The target is signal peptidase I from Vagococcus allomyrinae, a member of the enzyme family that cuts signal peptides from exported proteins. The binding site is mostly loops, including one stretch with a prominent tyrosine, with a few helical residues alongside.

Target sequence: MLLAIGGTVILFLFFYRASGVKGYSMSPTLMNGDLLIVKKQAEIERFNLVQLTLPSGKQQIRRVIGLPGETIIYKEDVLYVNHQPVDEKFIIAEINDRKESGVTFTEDYSTESLKTGPIIPEGCYFVLGDNRPYTTDSRQNGLVTAKEIRGVVQLRLFPFDEIAAF

The binder is a 116-residue nanobody, starting from: QVQLVESGGGLVRTGGSLRLSCAASGSIFTILGSKWYRQAPGLQREWIATIEDDGTTGYASSVEGRFTGSRENEETVYLYLNNLEPEDTAVYYCEVQLDVGFKSYWGQGTQVTVSS

Numbering runs sequentially along each chain and follows no antibody scheme. All structures and binding effects here are computed, not measured. Each step mutates the incumbent, meaning the best binder so far.

## Step 1: Ser34→Ala

The Ser34→Ala variant looks like neither a better nor a worse predicted binder than the incumbent. This CDR1 residue only grazes target Tyr134, with or without its hydroxyl, so the hydroxyl seems to add little. Ser34 stays.

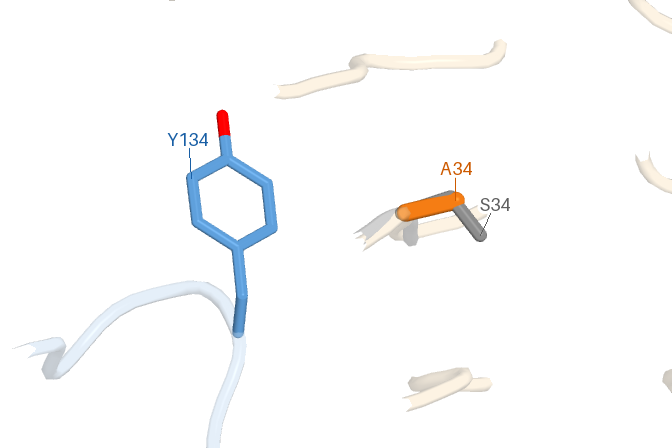
Ser34→Ala beside target Tyr134, with the old side chain gray, the new one orange and the target's residues blue. Here and below, any dashes link polar atoms that lie close in one sampled model; the text follows the consensus of the predictions, so the two can differ.

## Step 2: Ile28→Asp

The Ile28→Asp variant should bind more tightly than the incumbent, by prediction, and replaces it. Neither residue makes steady contact with the target from this CDR1 position, so the contacts don't explain the gain. Swapping a hydrophobic side chain for a charged one may affect how the loop sits.

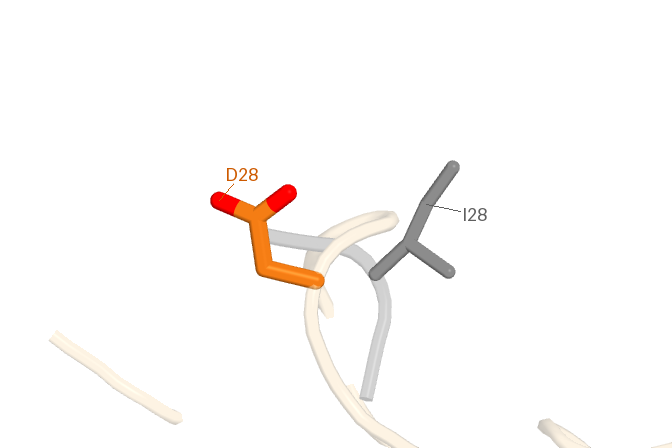
Ile28→Asp, with the old binder laid onto the new pose and no target residue close enough to draw.

## Step 3: Gln97→Phe

Gln97→Phe is a keeper, with better predicted binding. In CDR3, the glutamine hydrogen-bonds to target Asn131 and rests against target Tyr134. Phenylalanine gives up that bond but packs against the target's Tyr24, Ser27 and Tyr134. An aromatic ring plausibly suits a spot flanked by tyrosines, enough to outweigh the lost hydrogen bonds, which also include binder Tyr37 to target Glu107 and binder Asp53 to the target's Tyr24 backbone.

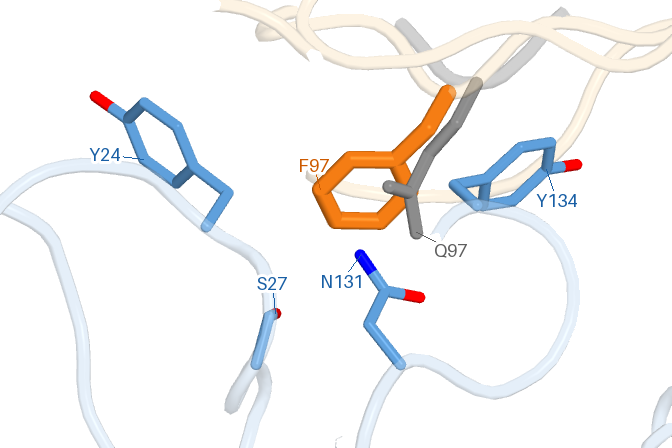
Gln97→Phe with target Tyr24, Ser27, Asn131 and Tyr134.

## Step 4: Glu52→His

With Glu52→His, predicted binding improves, and the mutation is carried forward. This CDR2 glutamate forms a salt bridge with target Arg62 and hydrogen-bonds to target Thr136. Histidine trades those for packing against the target's Tyr134, Thr136 and Gln140.

The wider interface shifts too. Binder Lys35 loses its close approach to the like-charged target Arg98 and bonds to the backbone of target Pro133, while binder Tyr37 picks up a hydrogen bond to that arginine. The gain may owe as much to this reseating as to the ring itself.

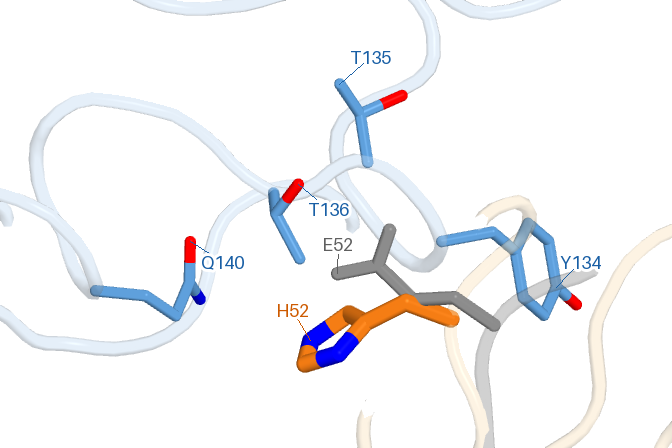
Glu52→His with target Tyr134, Thr135, Thr136 and Gln140, the old binder laid onto the new pose.

## Step 5: Asp54→Asn

As for Asp54→Asn, the binder ends up binding far worse in the prediction, so Asp54 stays. In the incumbent, this CDR2 aspartate sits against target Thr136 and hydrogen-bonds to it. Asparagine, similar in size but neutral, keeps no steady contact. The neighbors suffer as well: binder His52 comes off target Tyr134 and Thr136, and binder Asp53 loses its backbone bond to that tyrosine. A precisely placed carboxylate seems to help anchor the loop.

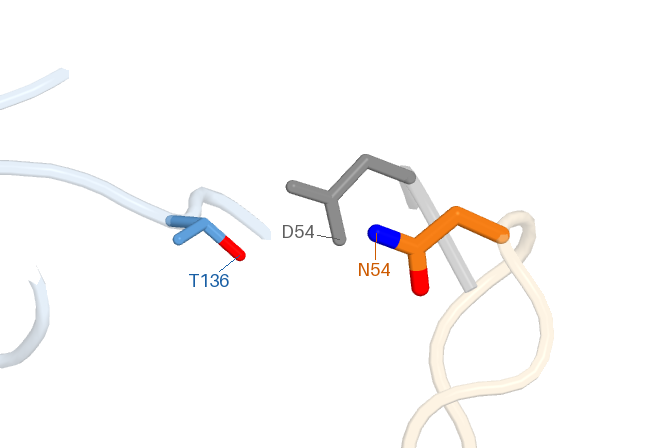
Asp54→Asn beside target Thr136.

## Step 6: Asp53→Tyr

In the Asp53→Tyr variant, the binder's predicted hold on the target is much weaker, and the incumbent stands. Asp53, in CDR2, makes a backbone-to-backbone hydrogen bond with target Tyr134. The tyrosine replacement loses it and merely brushes target Gly23 and Tyr24, while binder Asp54 lets go of target Thr136. Side chains can matter even where the contact runs through the backbone: here the bulky ring probably displaces the loop.

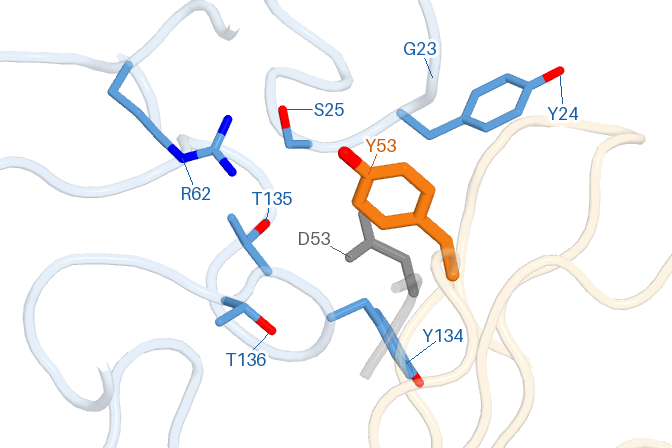
Asp53→Tyr among target Gly23, Tyr24, Ser25, Arg62, Tyr134, Thr135 and Thr136.

## Step 7: Gly33→Ser + Asp53→Gly

The Gly33→Ser + Asp53→Gly variant looks like a far worse predicted binder and is discarded. In the incumbent, CDR1's Gly33 lies just within reach of target Tyr134, and Asp53 bonds to that residue's backbone. The variant has no reliable docked position, so there are no new contacts to read. Crowding at 33 or extra flexibility at 53 could be responsible.

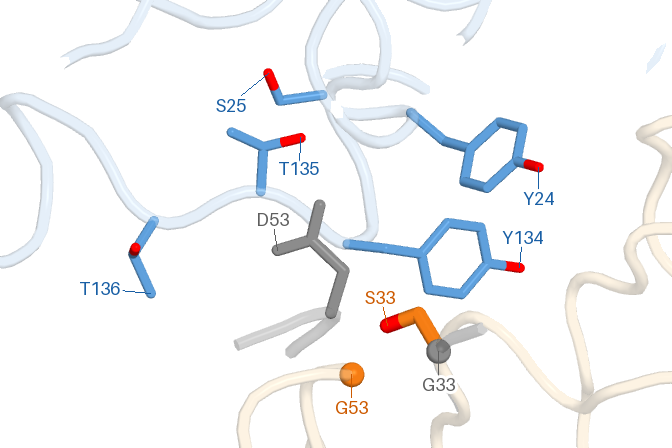
Gly33→Ser + Asp53→Gly laid onto the incumbent's pose, with target Tyr24, Ser25, Tyr134, Thr135 and Thr136.

## Step 8: Phe97→Trp + Ser104→Asp

The Phe97→Trp + Ser104→Asp variant should bind much less tightly, according to the model, and is not kept. Locally, both CDR3 changes look attractive. Tryptophan adds target Tyr24, Ser27 and Asn131 to the existing Tyr134 contact, and aspartate keeps the serine's hydrogen bond to Tyr134 while forming a salt bridge with target Arg98.

However, binder Lys35 and Tyr37 lose their hydrogen bonds to target Pro133 and Arg98, respectively. The new contacts may come at the expense of the overall fit, though neither mutation can be blamed alone.

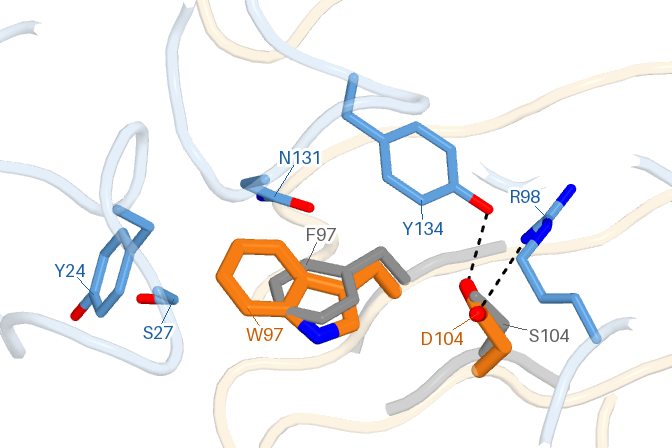
Phe97→Trp + Ser104→Asp with target Tyr24, Ser27, Arg98, Asn131 and Tyr134.

## Step 9: Thr50→Phe

Thr50→Phe brings no real gain or loss in predicted binding, so Thr50 remains. The threonine in CDR2 hardly reaches target Pro133, whereas phenylalanine lies against target Gln140. Binder His52 gains hydrogen bonds to target Thr136, but binder Lys35 and Trp106 lose theirs to target Pro133 and Ser101. These changes apparently cancel out.

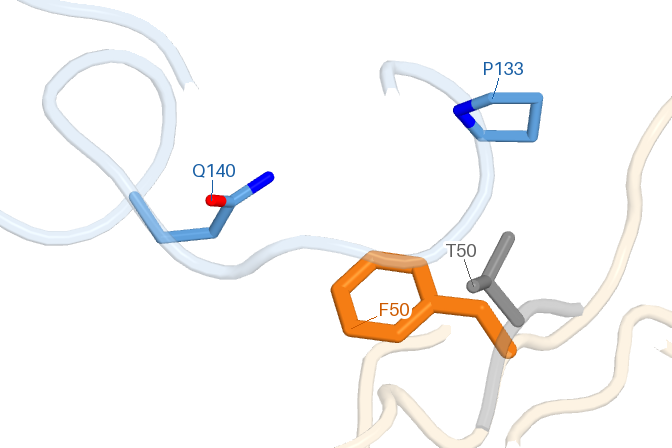
Thr50→Phe with target Pro133 and Gln140.

## Step 10: Gly58→Ser

With Gly58→Ser, predicted binding holds about level, and the incumbent is unchanged. The binder's Gly58, in CDR2, has no lasting target contact, and serine only skims target Gln140. Nearby, binder His52 and Thr56 gain hydrogen bonds while some packing against target Thr136 disappears. This peripheral position seems to have room for a small side chain but little use for it.

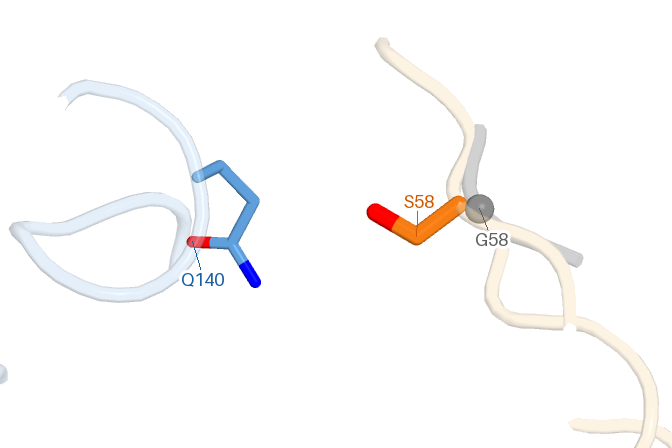
Gly58→Ser near target Gln140.

## Step 11: Gly33→Phe

As for Gly33→Phe, the binder is predicted to bind worse, so the glycine stays. Where glycine scarcely meets target Tyr134, the ring packs against both it and target Tyr24. But binder His52 loses contact with target Thr136, and binder Lys35 again sits near the positive charge of target Arg98. Filling this space probably pushes the rest of the interface out of position.

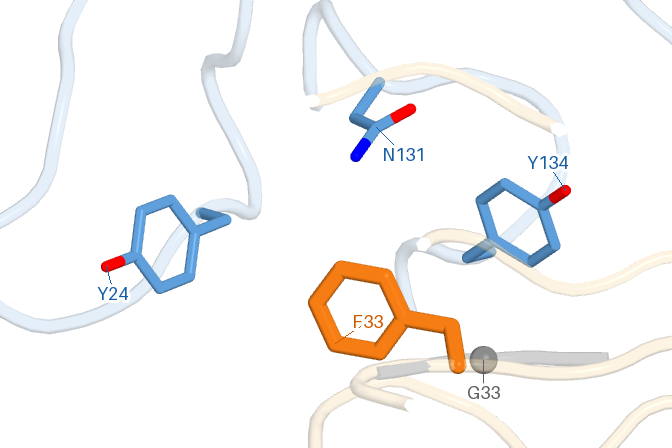
Gly33→Phe with target Tyr24, Asn131 and Tyr134.

## Step 12: Asp54→Glu

In the Asp54→Glu variant, the modelled hold on the target is much weaker, and the mutation is dropped. Glutamate retains both the hydrogen bond and the packing with target Thr136. Only binder His52's contact with that threonine goes, which hardly explains so large a fall. Taken with the asparagine result, it suggests that position 54 needs both aspartate's charge and its short reach.

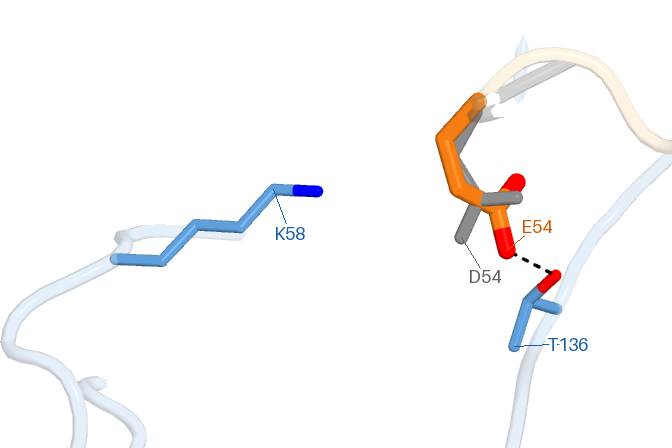
Asp54→Glu with target Lys58 and Thr136.

## Step 13: Gly33→Arg + Ser104→Asp

The Gly33→Arg + Ser104→Asp variant looks far worse as a predicted binder and is set aside. Both original residues sit by target Tyr134, Gly33 grazing it and Ser104 hydrogen-bonding to it. With charged replacements, no dependable pose emerges. A long arginine could crowd position 33, but Asp104 also appeared in an earlier losing pair, so the cause is unresolved.

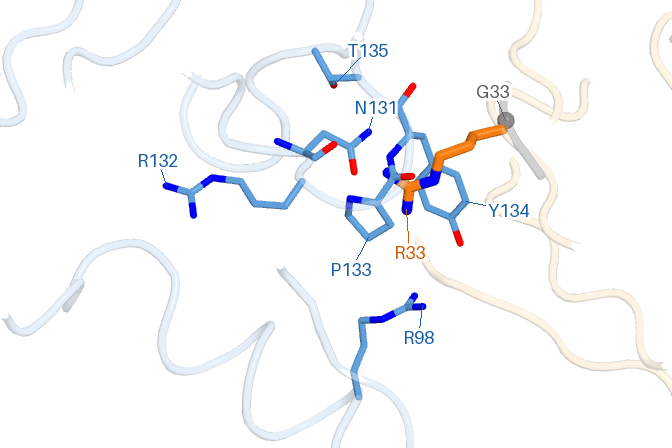
Gly33→Arg, with the variant laid onto the incumbent's pose, near target Arg98, Asn131, Arg132, Pro133, Tyr134 and Thr135.

## Step 14: Phe97→Trp + Ser104→Pro

The Phe97→Trp + Ser104→Pro variant is expected to bind much less tightly and is also left behind. Tryptophan rests on target Tyr134, as phenylalanine does. Proline cannot supply the serine's hydrogen bond to that tyrosine, and binder Trp106 loses its bond to target Ser101. Proline may distort the end of CDR3, or tryptophan may be too large; the pairing doesn't separate the two.

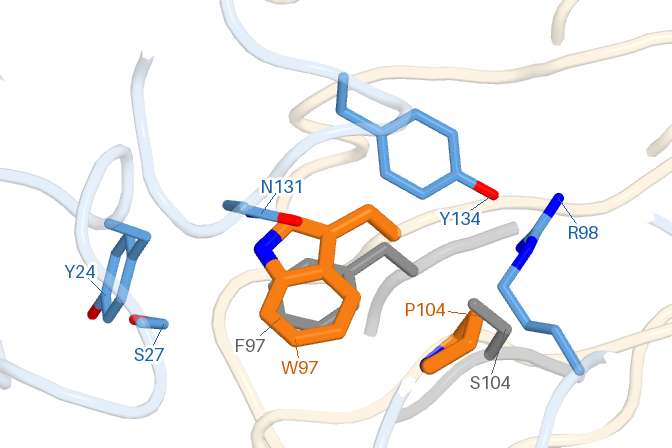
Phe97→Trp + Ser104→Pro with target Tyr24, Ser27, Arg98, Asn131 and Tyr134.

## Step 15: Phe102→Leu

Phe102→Leu is a wash in predicted binding, and Phe102 is retained. This CDR3 phenylalanine touches target Tyr24 and Met31, while leucine reaches only the methionine. Hydrophobic contact with Met31 appears to be enough, with no clear need for an aromatic ring.

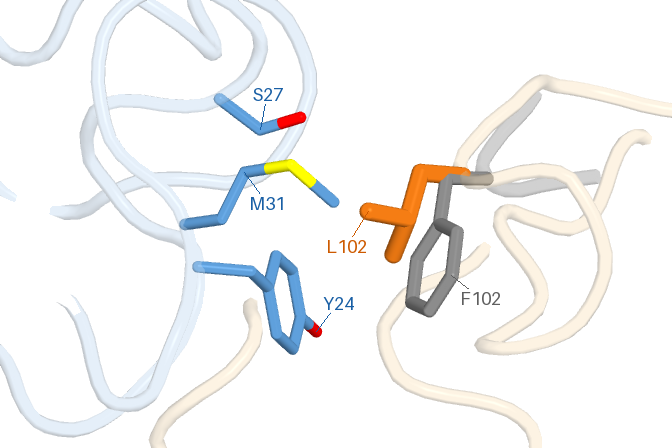
Phe102→Leu with target Tyr24, Ser27 and Met31.

## Step 16: Gly33→Trp

With Gly33→Trp, predicted binding worsens sharply, and the incumbent stays. Unlike glycine, tryptophan makes extensive contact, hydrogen-bonding to target Tyr24 and packing against it, Tyr134 and Thr135. Meanwhile, binder His52 loses target Tyr134 and Thr136, and binder Asp53 loses its backbone bond. The ring seems to wedge CDR2 away. Every variant with a side chain at 33 fares worse, consistent with a need for empty space there.

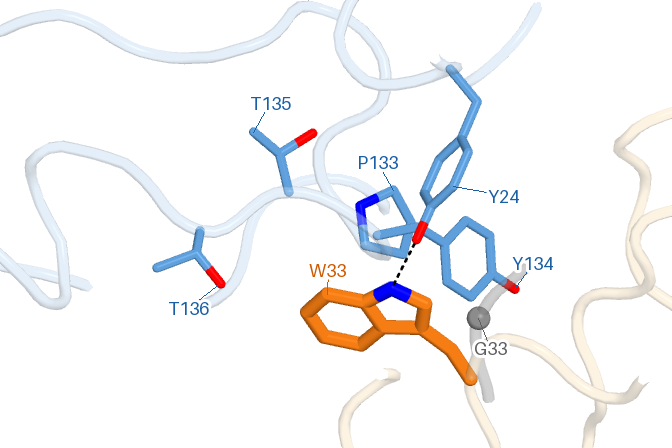
Gly33→Trp with target Tyr24, Pro133, Tyr134, Thr135 and Thr136.

## Step 17: Ser34→Ala + His52→Tyr

As for Ser34→Ala + His52→Tyr, the binder comes out with better predicted binding, and both mutations are carried forward. Ala34 grazes target Tyr134 just as serine does. Tyr52 keeps histidine's packing against target Tyr134 and Thr136, adds Thr135, and now hydrogen-bonds to target Gln140. The longer ring and its hydroxyl are the likelier source of the gain, since Ala34 alone was neutral, although that comparison used the starting design.

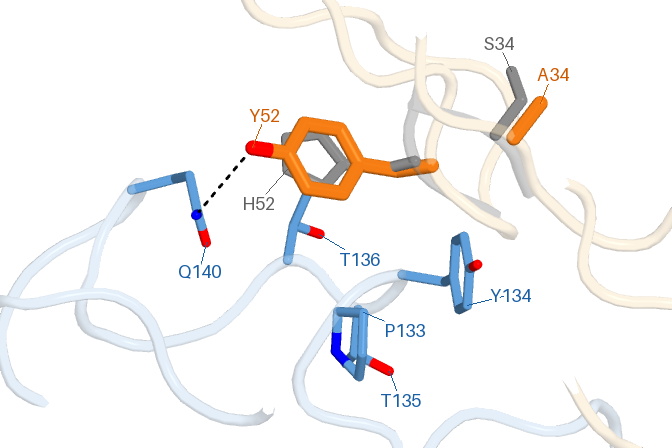
Ser34→Ala + His52→Tyr with target Pro133, Tyr134, Thr135, Thr136 and Gln140.

## Step 18: Tyr52→Arg + Asp53→Glu

In the Tyr52→Arg + Asp53→Glu variant, the predicted hold on the target is about the same, so the incumbent remains. Arginine still lies against the target's Tyr134, Thr136 and Gln140, but loses the Gln140 hydrogen bond and the Thr135 contact. Glu53 preserves the backbone bond to target Tyr134 and adds bonds to the backbones of target Tyr24 and Ser25. Both mutations may be neutral, or one may offset the other.

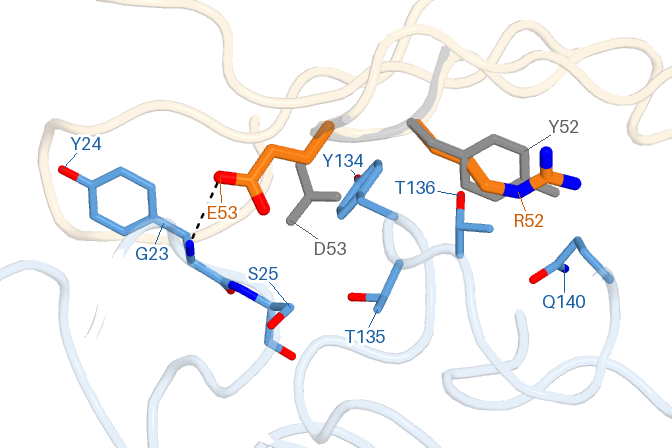
Tyr52→Arg + Asp53→Glu with target Gly23, Tyr24, Ser25, Tyr134, Thr135, Thr136 and Gln140.

## The resulting design

The best design comes from step 17 and carries Ile28→Asp + Ser34→Ala + Glu52→Tyr + Gln97→Phe. It is predicted to bind far better than the starting nanobody, with a confidently modelled interface.

Its sequence: QVQLVESGGGLVRTGGSLRLSCAASGSDFTILGAKWYRQAPGLQREWIATIYDDGTTGYASSVEGRFTGSRENEETVYLYLNNLEPEDTAVYYCEVFLDVGFKSYWGQGTQVTVSS

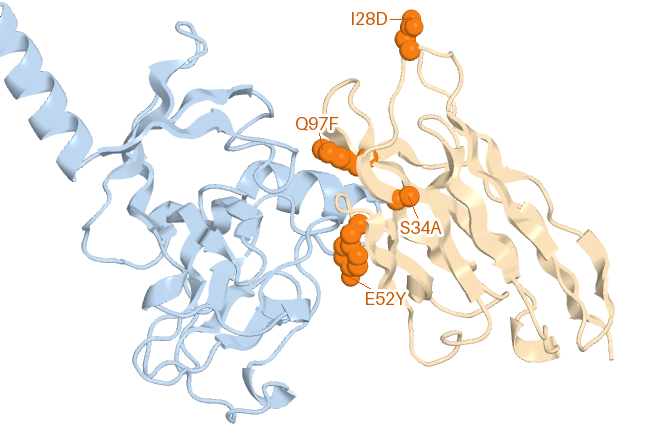
The whole final complex, with the target pale blue, the binder pale orange and the side chains that differ from the start as orange spheres.

## What this target wants

The predictions favor a binder built around target Tyr134. Binder Lys35, Tyr52 and Phe97 pack against it, Glu95 and Ser104 hydrogen-bond to it, and Asp53 pairs with its backbone. Nearby, binder Glu95 and Tyr37 engage target Arg98, Trp106 covers target Ser101 and Val103, and Leu32 meets target Tyr24, though those four binder positions are never varied.

The favored side chains are phenylalanine at 97, aspartate at 54 against target Thr136, and at 52 something that can lie across the target's Tyr134 and Thr136 and reach Gln140, with tyrosine in the best design. Position 53 does best with an acidic residue that preserves the backbone bond, and 102 accepts either phenylalanine or leucine against target Met31. Asp28 helps for reasons the contacts don't reveal, while 34, 50 and 58 tolerate the changes tried.

The predictions argue against bulk in place of Gly33, tyrosine at 53, and even conservative replacements of Asp54. Trp97 and replacements of Ser104 appear only in losing pairs, so they are suspect but individually untested. Above all, the models disfavor extra local contacts that loosen the binder's existing grip on the target's Pro133 to Thr136 loop.